# Reading a FlgN minibinder one side chain at a time

The target is the flagellar biosynthesis protein FlgN from Paenibacillaceae.

Target sequence: MAVQDIVRILDEQAELYGRLLETANEKTPVLVKGDVDRLNAIVQQERKLIARAEQLEQQRILATHRHFVSLGYISRMNTLREVIQSVNQPELKERLIGQQRKLSQLLEELRRVNELNQQLIRQSLAFIEYSIELLVGNPSEDIVYQHPQKNHGTGGRNGVFDRRA

Starting minibinder: SFDEEFKEIPREPLRVQKDPEAMGVVIDELGELIERLIEAMEEEGGSEELERLKELFKIWYEKMKAARVLQIAMNLLSR

Predicted starting complex, target first:
Amino acid sequence: MAVQDIVRILDEQAELYGRLLETANEKTPVLVKGDVDRLNAIVQQERKLIARAEQLEQQRILATHRHFVSLGYISRMNTLREVIQSVNQPELKERLIGQQRKLSQLLEELRRVNELNQQLIRQSLAFIEYSIELLVGNPSEDIVYQHPQKNHGTGGRNGVFDRRA
Amino acid sequence: SFDEEFKEIPREPLRVQKDPEAMGVVIDELGELIERLIEAMEEEGGSEELERLKELFKIWYEKMKAARVLQIAMNLLSR
């Protein structure tokens, strides 16, 4: 009974990590194109998926605890490997091994795609940051704060190209 | 009054921030102040400088919104 809960939760995690991977793969071309509105929509969905993934992980921890308590352990056995080792039914053990492999594959691929997306985000942020510095007049940011309004008429940097932020 | 409000805008928040909530506040507050300034200048009559200010603000606004979304995306991946 407790093991069947673990099997169900692992199936739900695999489905959820699959959806996270689809989301991560969708982000890559959107980041390349710079489609910010689409990126924002994907990020909002990703937040929801991550929140649910955290909830499922808490459920898995609890179900694992119940499993080992039912076996007579005072448990700090939290890993899926330990659950697999504790199961005597061959078909159920094989099911859990298959689920472990699928989850490992999904998480590894998700990590790889997320690392690529992080690099793309860093590049896009650097470019935008540079562009904003040009608009704001970064070289004109003085260490000495001057009286308001005296910057009107200052050379080719006056209000014609920024707001004196 | 508008000159005072425009001058009061801190220069550091006009730059890209690591905190998306801080960027959101800046975008909203600076956006409102700049829009009020533009409206006041339009009431005094349009000019080439006014049209250039509107273009610069539009570019800044869009870039800041893009940076905010990108920073949210980065923070989410860093967990």
């Amino acid at each position: 009974m407790a093991v069947q809960d673990i099997v169900r939760i692992l199936d739900e995690q695999a489905e959820l990590y699959g959806r996270l991977l689809e989301t991560a793969n969708e982000k890559t071309p959107v980041l390349v194109k710079g489609d910010v509105d689409r990126l924002n929509a994907i990020v909002q969905q990703e937040r929801k998926l991550i929140a649910r993934a955290e909830q499922l992980e808490q459920q898995r921890i609890l179900a694992t605890h119940r499993h080992f308590v039912s076996l007579g352990y005072i448990s700090r056995m939290n890993t899926l490997r330990e659950v697999i080792q504790s199961v005597n039914q061959p078909e159920l053990k094989e099911r859990l091994i298959g689920q472990q492999r699928k989850l490992s594959q999904l998480l590894e691929e998700l990590r790889r795609v997320n690392e690529l997306n992080q690099q793309l985000i860093r590049q896009s942020l650097a470019f935008i940051e540079y562009s904003i510095e040009l608009l704001v007049g970064n070289p004109s940011e003085d260490i000495v704060y001057q009286h308001p309004q005296k910057n009107h008429g200052t050379g080719g940097r006056n209000g014609v190209f920024d707001r004196r932020a | 009054s508008f000159d005072e409000e425009f001058k009061e805008i801190p220069r550091e928040p006009l730059r890209v921030q690591k905190d998306p909530e801080a960027m959101g506040v800046v975008i909203d507050e600076l956006g409102e102040l700049i829009e009020r300034l533009i409206e006041a200048m339009e009431e005094e009559g349009g000019s080439e400088e006014l049209e250039r200010l509107k273009e610069l603000f539009k570019i800044w606004y869009e870039k800041m919104k893009a940076a905010r979304v990108l920073q949210i995306a980065m923070n989410l991946l860093s967990r």

Every structure and binding outcome here is a computed prediction, with no measurement behind it.

## Helix 1 and the middle of helix 3

The first mutant changes Phe6 to Asp in the binder's helix 1, where the phenylalanine has no consistent contact with the target. Predicted affinity falls sharply, and the starting sequence remains the working design. The mutant cannot be placed on FlgN with any confidence. Direct contacts don't explain this, though trading an aromatic ring for a short, charged side chain may disturb the binder's own packing.

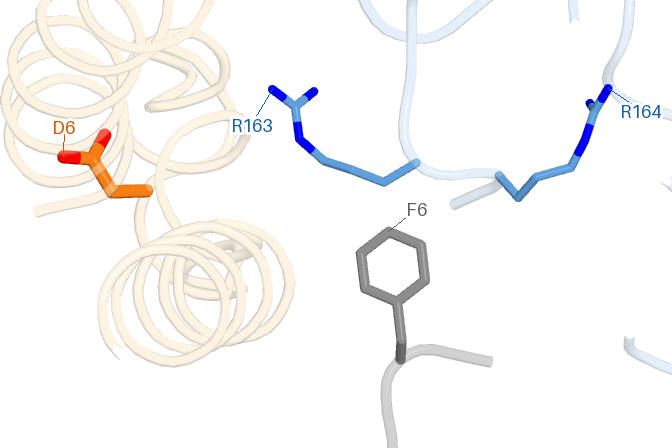
Phe6 to Asp, laid onto the working design's pose, with the old side chain in gray, the new one in orange and target Arg163 and Arg164 in blue. Throughout, dashed lines are the polar contacts of just the one model drawn; a bond that most other predictions lack is treated as absent in the text.

In the binder's helix 3, the next edit is Trp60 to Val. For all its size, the tryptophan only grazes target Ile132 and Leu135. The edit is computed to be favorable, and Val60 joins the working design. The valine rests against target Leu135, and as the binder shifts, its Leu56 gains contact with that same leucine while its Ile59 loses it. A compact hydrophobic side chain probably lets the helix settle here more comfortably than a broad ring does.

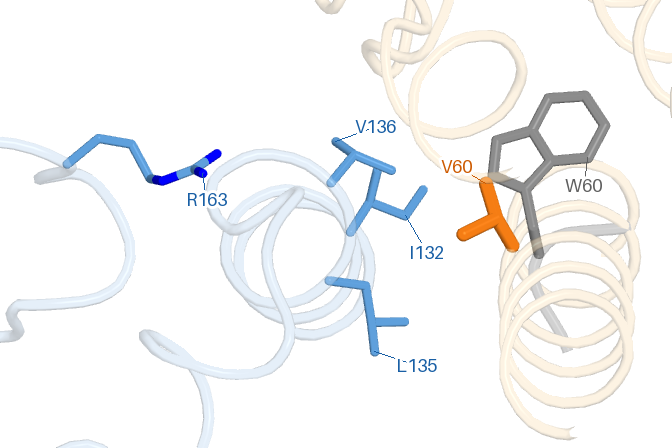
Trp60 to Val, shown with target Ile132, Leu135, Val136 and Arg163.

One helical turn along comes Lys63 to Ala. In the working design, this lysine lies against target Ser131, Ile132 and Leu135. The edit is expected to reduce affinity greatly, so the lysine stays. No reliable binding arrangement emerges for the mutant. Lysine offers a long hydrocarbon stem for packing and a positive charge at its tip, and the result may reflect the loss of either or both.

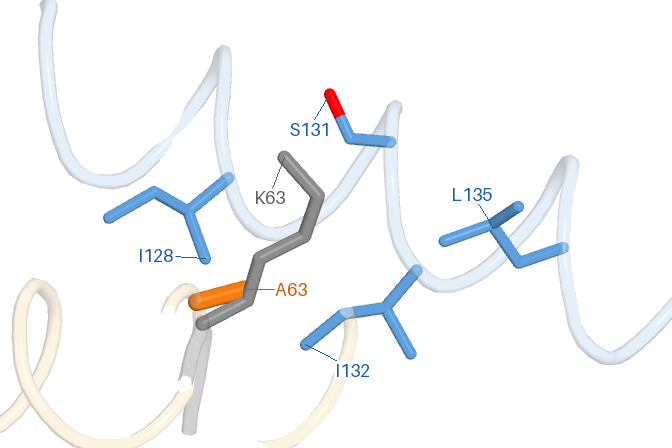
Lys63 to Ala, overlaid on the working design's pose beside target Ile128, Ser131, Ile132 and Leu135.

## The far end of helix 3

Near the end of the binder, Leu76 to Lys replaces a side chain that nestles among target Val43, Glu46, Arg47 and Ile50. This is computed to be strongly unfavorable, and Leu76 is retained. The prediction no longer settles on a trustworthy complex. Although target Glu46 might look like a partner for lysine, the site probably acts as a hydrophobic surface, built from valine, isoleucine and the stems of the charged residues. Target Arg47 could also repel the added charge.

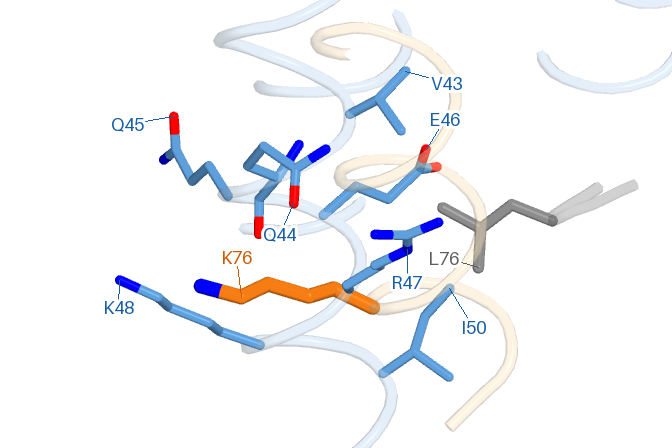
Leu76 to Lys, placed on the working design's pose near target Val43, Glu46, Arg47 and Ile50.

Ala73 to Met lengthens a binder side chain that only brushes target Leu39, Val43 and Ile121. Predicted affinity falls steeply, and the working design keeps its alanine. The methionine does reach target Lys27, Leu39, Ile42 and Val43, but the binder moves. Its Val69 loses target Val36, its Leu70 loses target Leu39, and its Leu77 loses target Asn117. The extra bulk seems to act as a wedge, making contacts of its own at the expense of its neighbors.

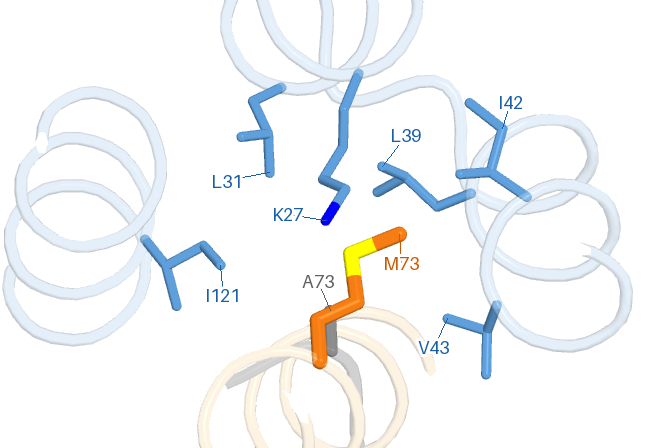
Ala73 to Met among target Lys27, Leu31, Leu39, Ile42, Val43 and Ile121.

## The surfaces around target Leu135 and Val36

Back in helix 1, Arg11 to Met alters a binder residue that leans on target Val136. Predicted affinity is essentially unchanged, and the edit is not carried forward. The pose shifts, leaving the methionine without a regular partner on the target. The arginine's contact therefore appears to be either dispensable or offset by the movement.

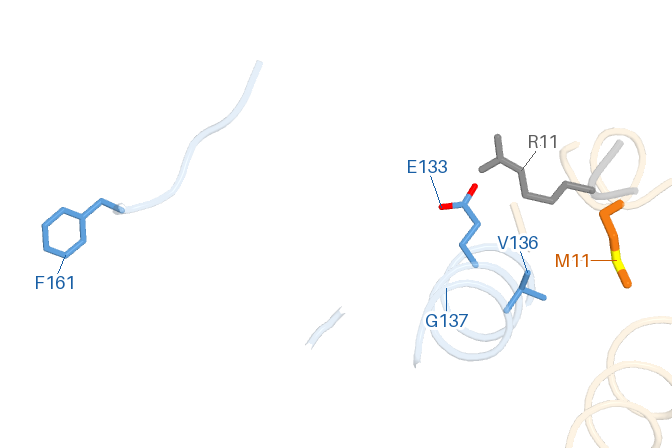
Arg11 to Met, with target Glu133, Val136, Gly137 and Phe161.

Val60 to Glu revisits the binder position that now sits against target Leu135. A large reduction in affinity is expected, so valine stays in the working design. The mutant has no dependable docked structure. A likely reason is that a carboxylate is costly to pull out of water, and a leucine side chain offers no hydrogen bond or opposite charge in return. Taken with the tryptophan comparison, this suggests that position 60 should be both compact and nonpolar.

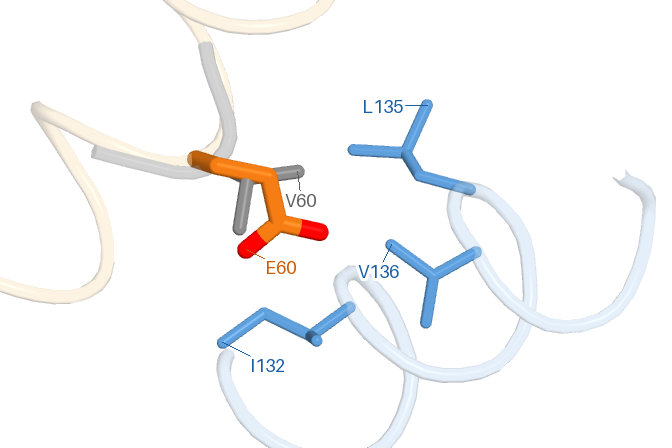
Val60 to Glu, superimposed on the working design's pose with target Ile132, Leu135 and Val136.

Further along helix 3, the binder's Val69 touches target Val36, Leu39 and Asn40, and the edit is Val69 to Ser. It is computed to be highly unfavorable and is set aside. Serine forms a hydrogen bond to target Asn40, but the valine's packing disappears, the pose changes, and binder Leu70 comes away from target Leu39. The new bond probably cannot repay that loss, since water can already satisfy both polar groups when the proteins are apart.

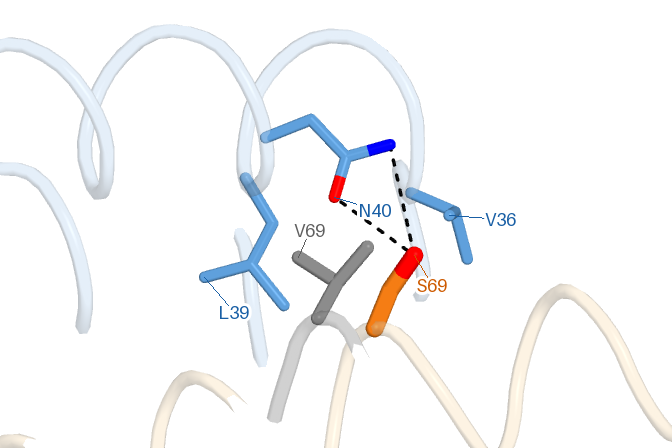
Val69 to Ser beside target Val36, Leu39 and Asn40.

Leu14 to Gln puts an amide in the binder's helix 1, where the leucine contacts target Val136. Predicted affinity falls, and Leu14 is kept. In the shifted complex, glutamine finds no lasting contact, and binder Val16 also parts from target Glu129. The leucine may help hold this stretch against FlgN, whereas a polar side chain has less reason to leave the solvent.

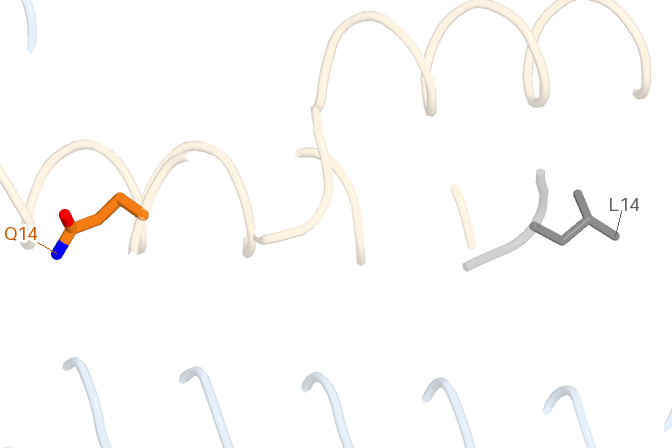
Leu14 to Gln, with the earlier binder laid onto the mutant's pose and no target residue near enough to draw.

Lys63 to Met keeps a long, flexible side chain at the binder position facing target Ser131, Ile132 and Leu135, while removing its charge. The edit is expected to reduce affinity severely and is not adopted. As with alanine, the binder cannot be positioned convincingly. Length alone is apparently insufficient, which points to a role for the charged tip, although the lysine's contacts show no salt bridge that would account for it.

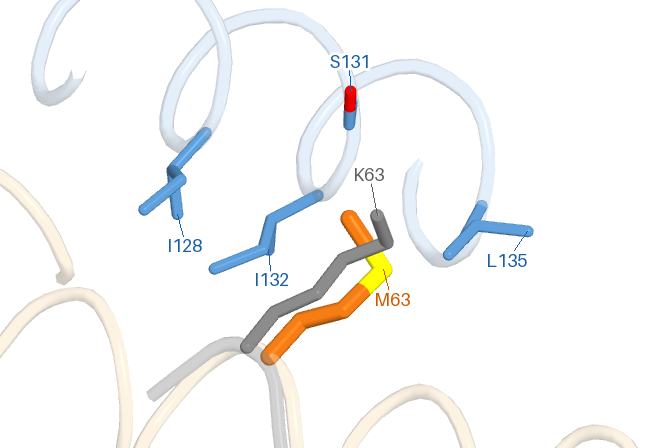
Lys63 to Met, set onto the working design's pose next to target Ile128, Ser131, Ile132 and Leu135.

With Lys63 to Arg, the side chain lying across the same target residues keeps its positive charge and takes on a wider, flatter tip. Predicted affinity falls here too, though less than with alanine or methionine, and lysine holds its place. Arginine maintains contact with target Ile132 but loses Ser131 and Leu135, while a shift brings binder Ile59 onto target Leu135. One reading of these substitutions is that positive charge matters, and that lysine's slimmer shape fits the surface better.

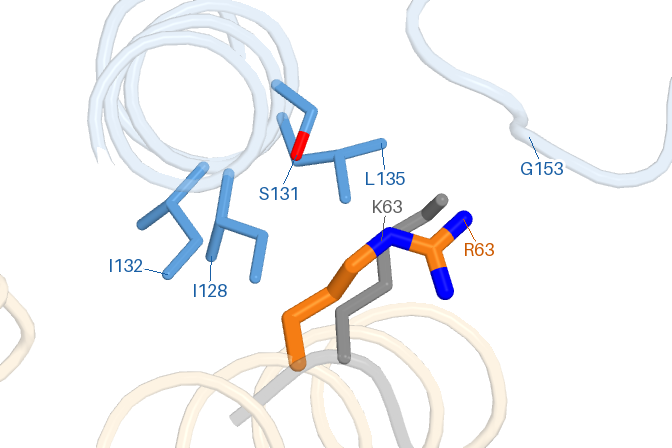
Lys63 to Arg, shown with target Ile128, Ser131, Ile132 and Leu135.

## Helix 3 beside target Ile121

Ala73 to Leu introduces a branched side chain where the binder's alanine skims target Leu39, Val43 and Ile121. The change is computed to be unfavorable, so Ala73 remains. Leucine presses against target Leu39 and Val43, and the repositioned binder adds a contact from its Ile72 to target Val43. However, binder Leu70 loses target Leu39, just as it does when position 73 is methionine. Leucine costs less than methionine, but both results suggest that there is little spare room here.

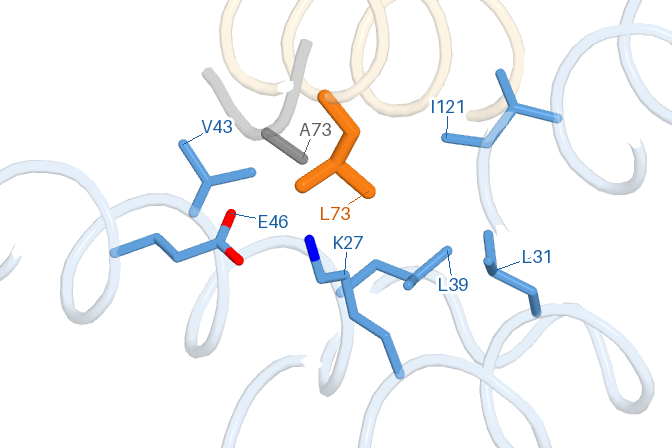
Ala73 to Leu, surrounded by target Lys27, Leu31, Leu39, Val43, Glu46 and Ile121.

Next door, Met74 to Leu changes a binder residue seated against target Gln118, Ile121 and Arg122. Predicted affinity rises, and the working design now carries Leu74 along with Val60. Leucine touches the same target residues, while a change in pose brings binder Lys7 onto target Tyr145 and binder Leu14 onto target Phe161. The local contacts don't explain the gain. Leucine may cover the patch with less flexibility to give up on binding, and the distant contacts may also contribute.

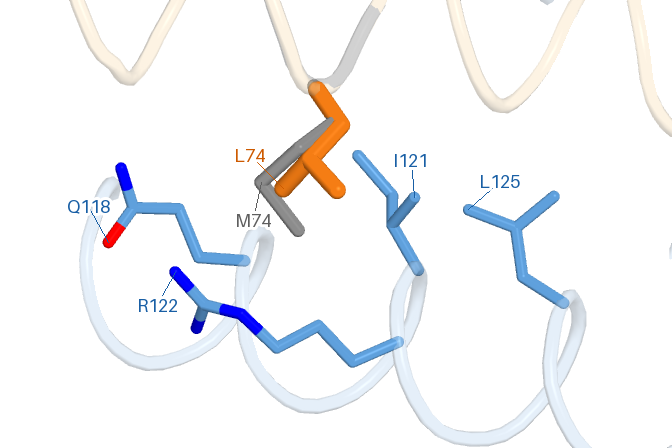
Met74 to Leu, with the earlier binder laid onto the mutant's pose beside target Gln118, Ile121, Arg122 and Leu125.

## Helix 1 near target Ile132 and Glu133

The binder's Arg15 forms a salt bridge with target Glu133, and Arg15 to Lys shortens it while preserving the charge. The edit is computed to be roughly neutral, leaving the working design as it is. Lysine loses the bridge and makes only glancing contact with target Glu129. As the pose adjusts, binder Met64 meets target Ile132, binder Lys7 leaves target Tyr145, and binder Ile9 and Leu14 leave target Phe161. The lost interactions may be worth little, or the new packing may compensate for them.

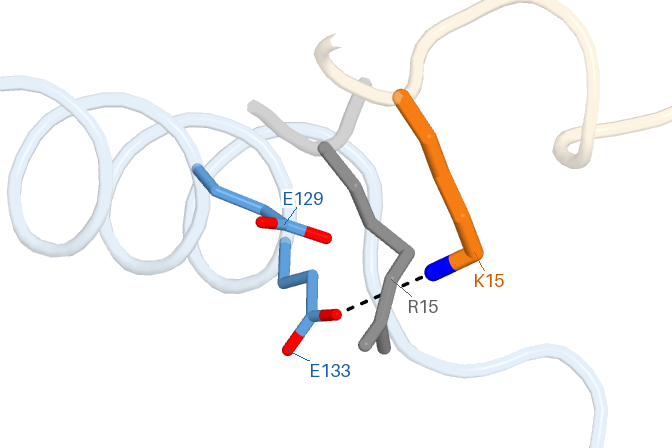
Arg15 to Lys alongside target Glu129 and Glu133.

Pro13 to Phe places an aromatic ring in helix 1, at a binder position that scarcely reaches target Val160. This edit is expected to enhance affinity, and Phe13 enters the working design. The ring lies against target Ile132. In the new pose, binder Phe6 and Pro10 meet target Val136, and binder Leu14 meets target Glu129. Meanwhile, binder Lys7 and Ile9 lose target Tyr145 and Phe161, respectively, and binder Arg11 gives up a hydrogen bond to the backbone of target Val136.

The gain plausibly comes from covering more of the target helix's hydrophobic surface. Removing proline also frees the binder's backbone, and this mutant cannot separate the two effects.

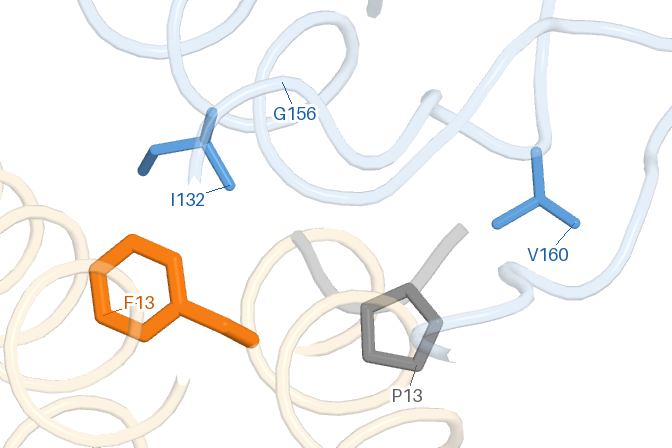
Pro13 to Phe, with target Ile132, Gly156 and Val160.

## The whole interface

The best design of the series combines Trp60 to Val, Met74 to Leu and Pro13 to Phe. Its predicted affinity is far above that of the starting design, and its interface is modelled with confidence.

Final sequence: SFDEEFKEIPREFLRVQKDPEAMGVVIDELGELIERLIEAMEEEGGSEELERLKELFKIVYEKMKAARVLQIALNLLSR

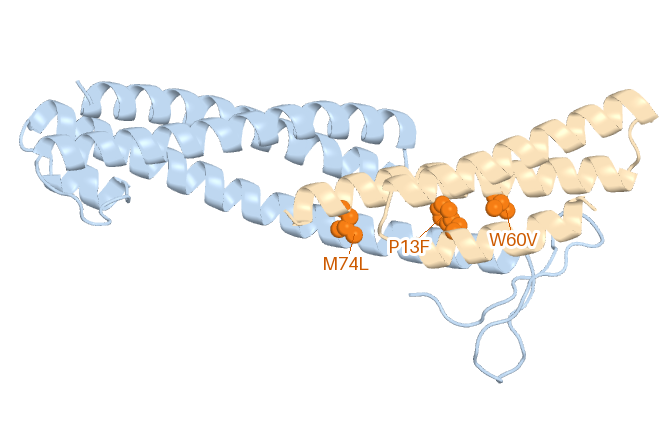
The whole final complex, with the target in pale blue, the binder in pale orange and the edited side chains Phe13, Val60 and Leu74 as orange spheres.

The predictions favor a binder that presents a long, mostly hydrophobic face on helix 3. At one end, binder Leu56 and Val60 meet target Leu135. In the middle, binder Ala66 and Val69 cover target Val36, while binder Leu70 spans target Leu39, Ile121, Ser124 and Leu125. Beyond them, binder Leu74 and Leu77 gather around target Gln118, which also forms a hydrogen bond with the Leu77 backbone. Binder Leu76 reaches target Ile50, and binder Arg79 closes the interface with a salt bridge to target Glu54. Positions 56, 66, 70, 77 and 79 are never varied, so their importance is inferred from contacts alone.

Among the binder side chains compared, the predictions prefer a compact nonpolar valine at 60, a slender positive lysine at 63, valine at 69, a small alanine at 73, and leucine at 74 and 76. On helix 1 they favor hydrophobic residues at 6, 13 and 14, facing the target helix from Glu129 to Val136. Binder positions 11 and 15 look more tolerant, though each is sampled with just one substitution.

The edits to avoid, on these predictions, are charged or polar replacements at binder positions 6, 14, 60, 69 and 76, loss of the charge at 63, and added bulk at 73. In the modelled FlgN complexes, a new contact is a poor trade when it displaces the packing around binder Leu70.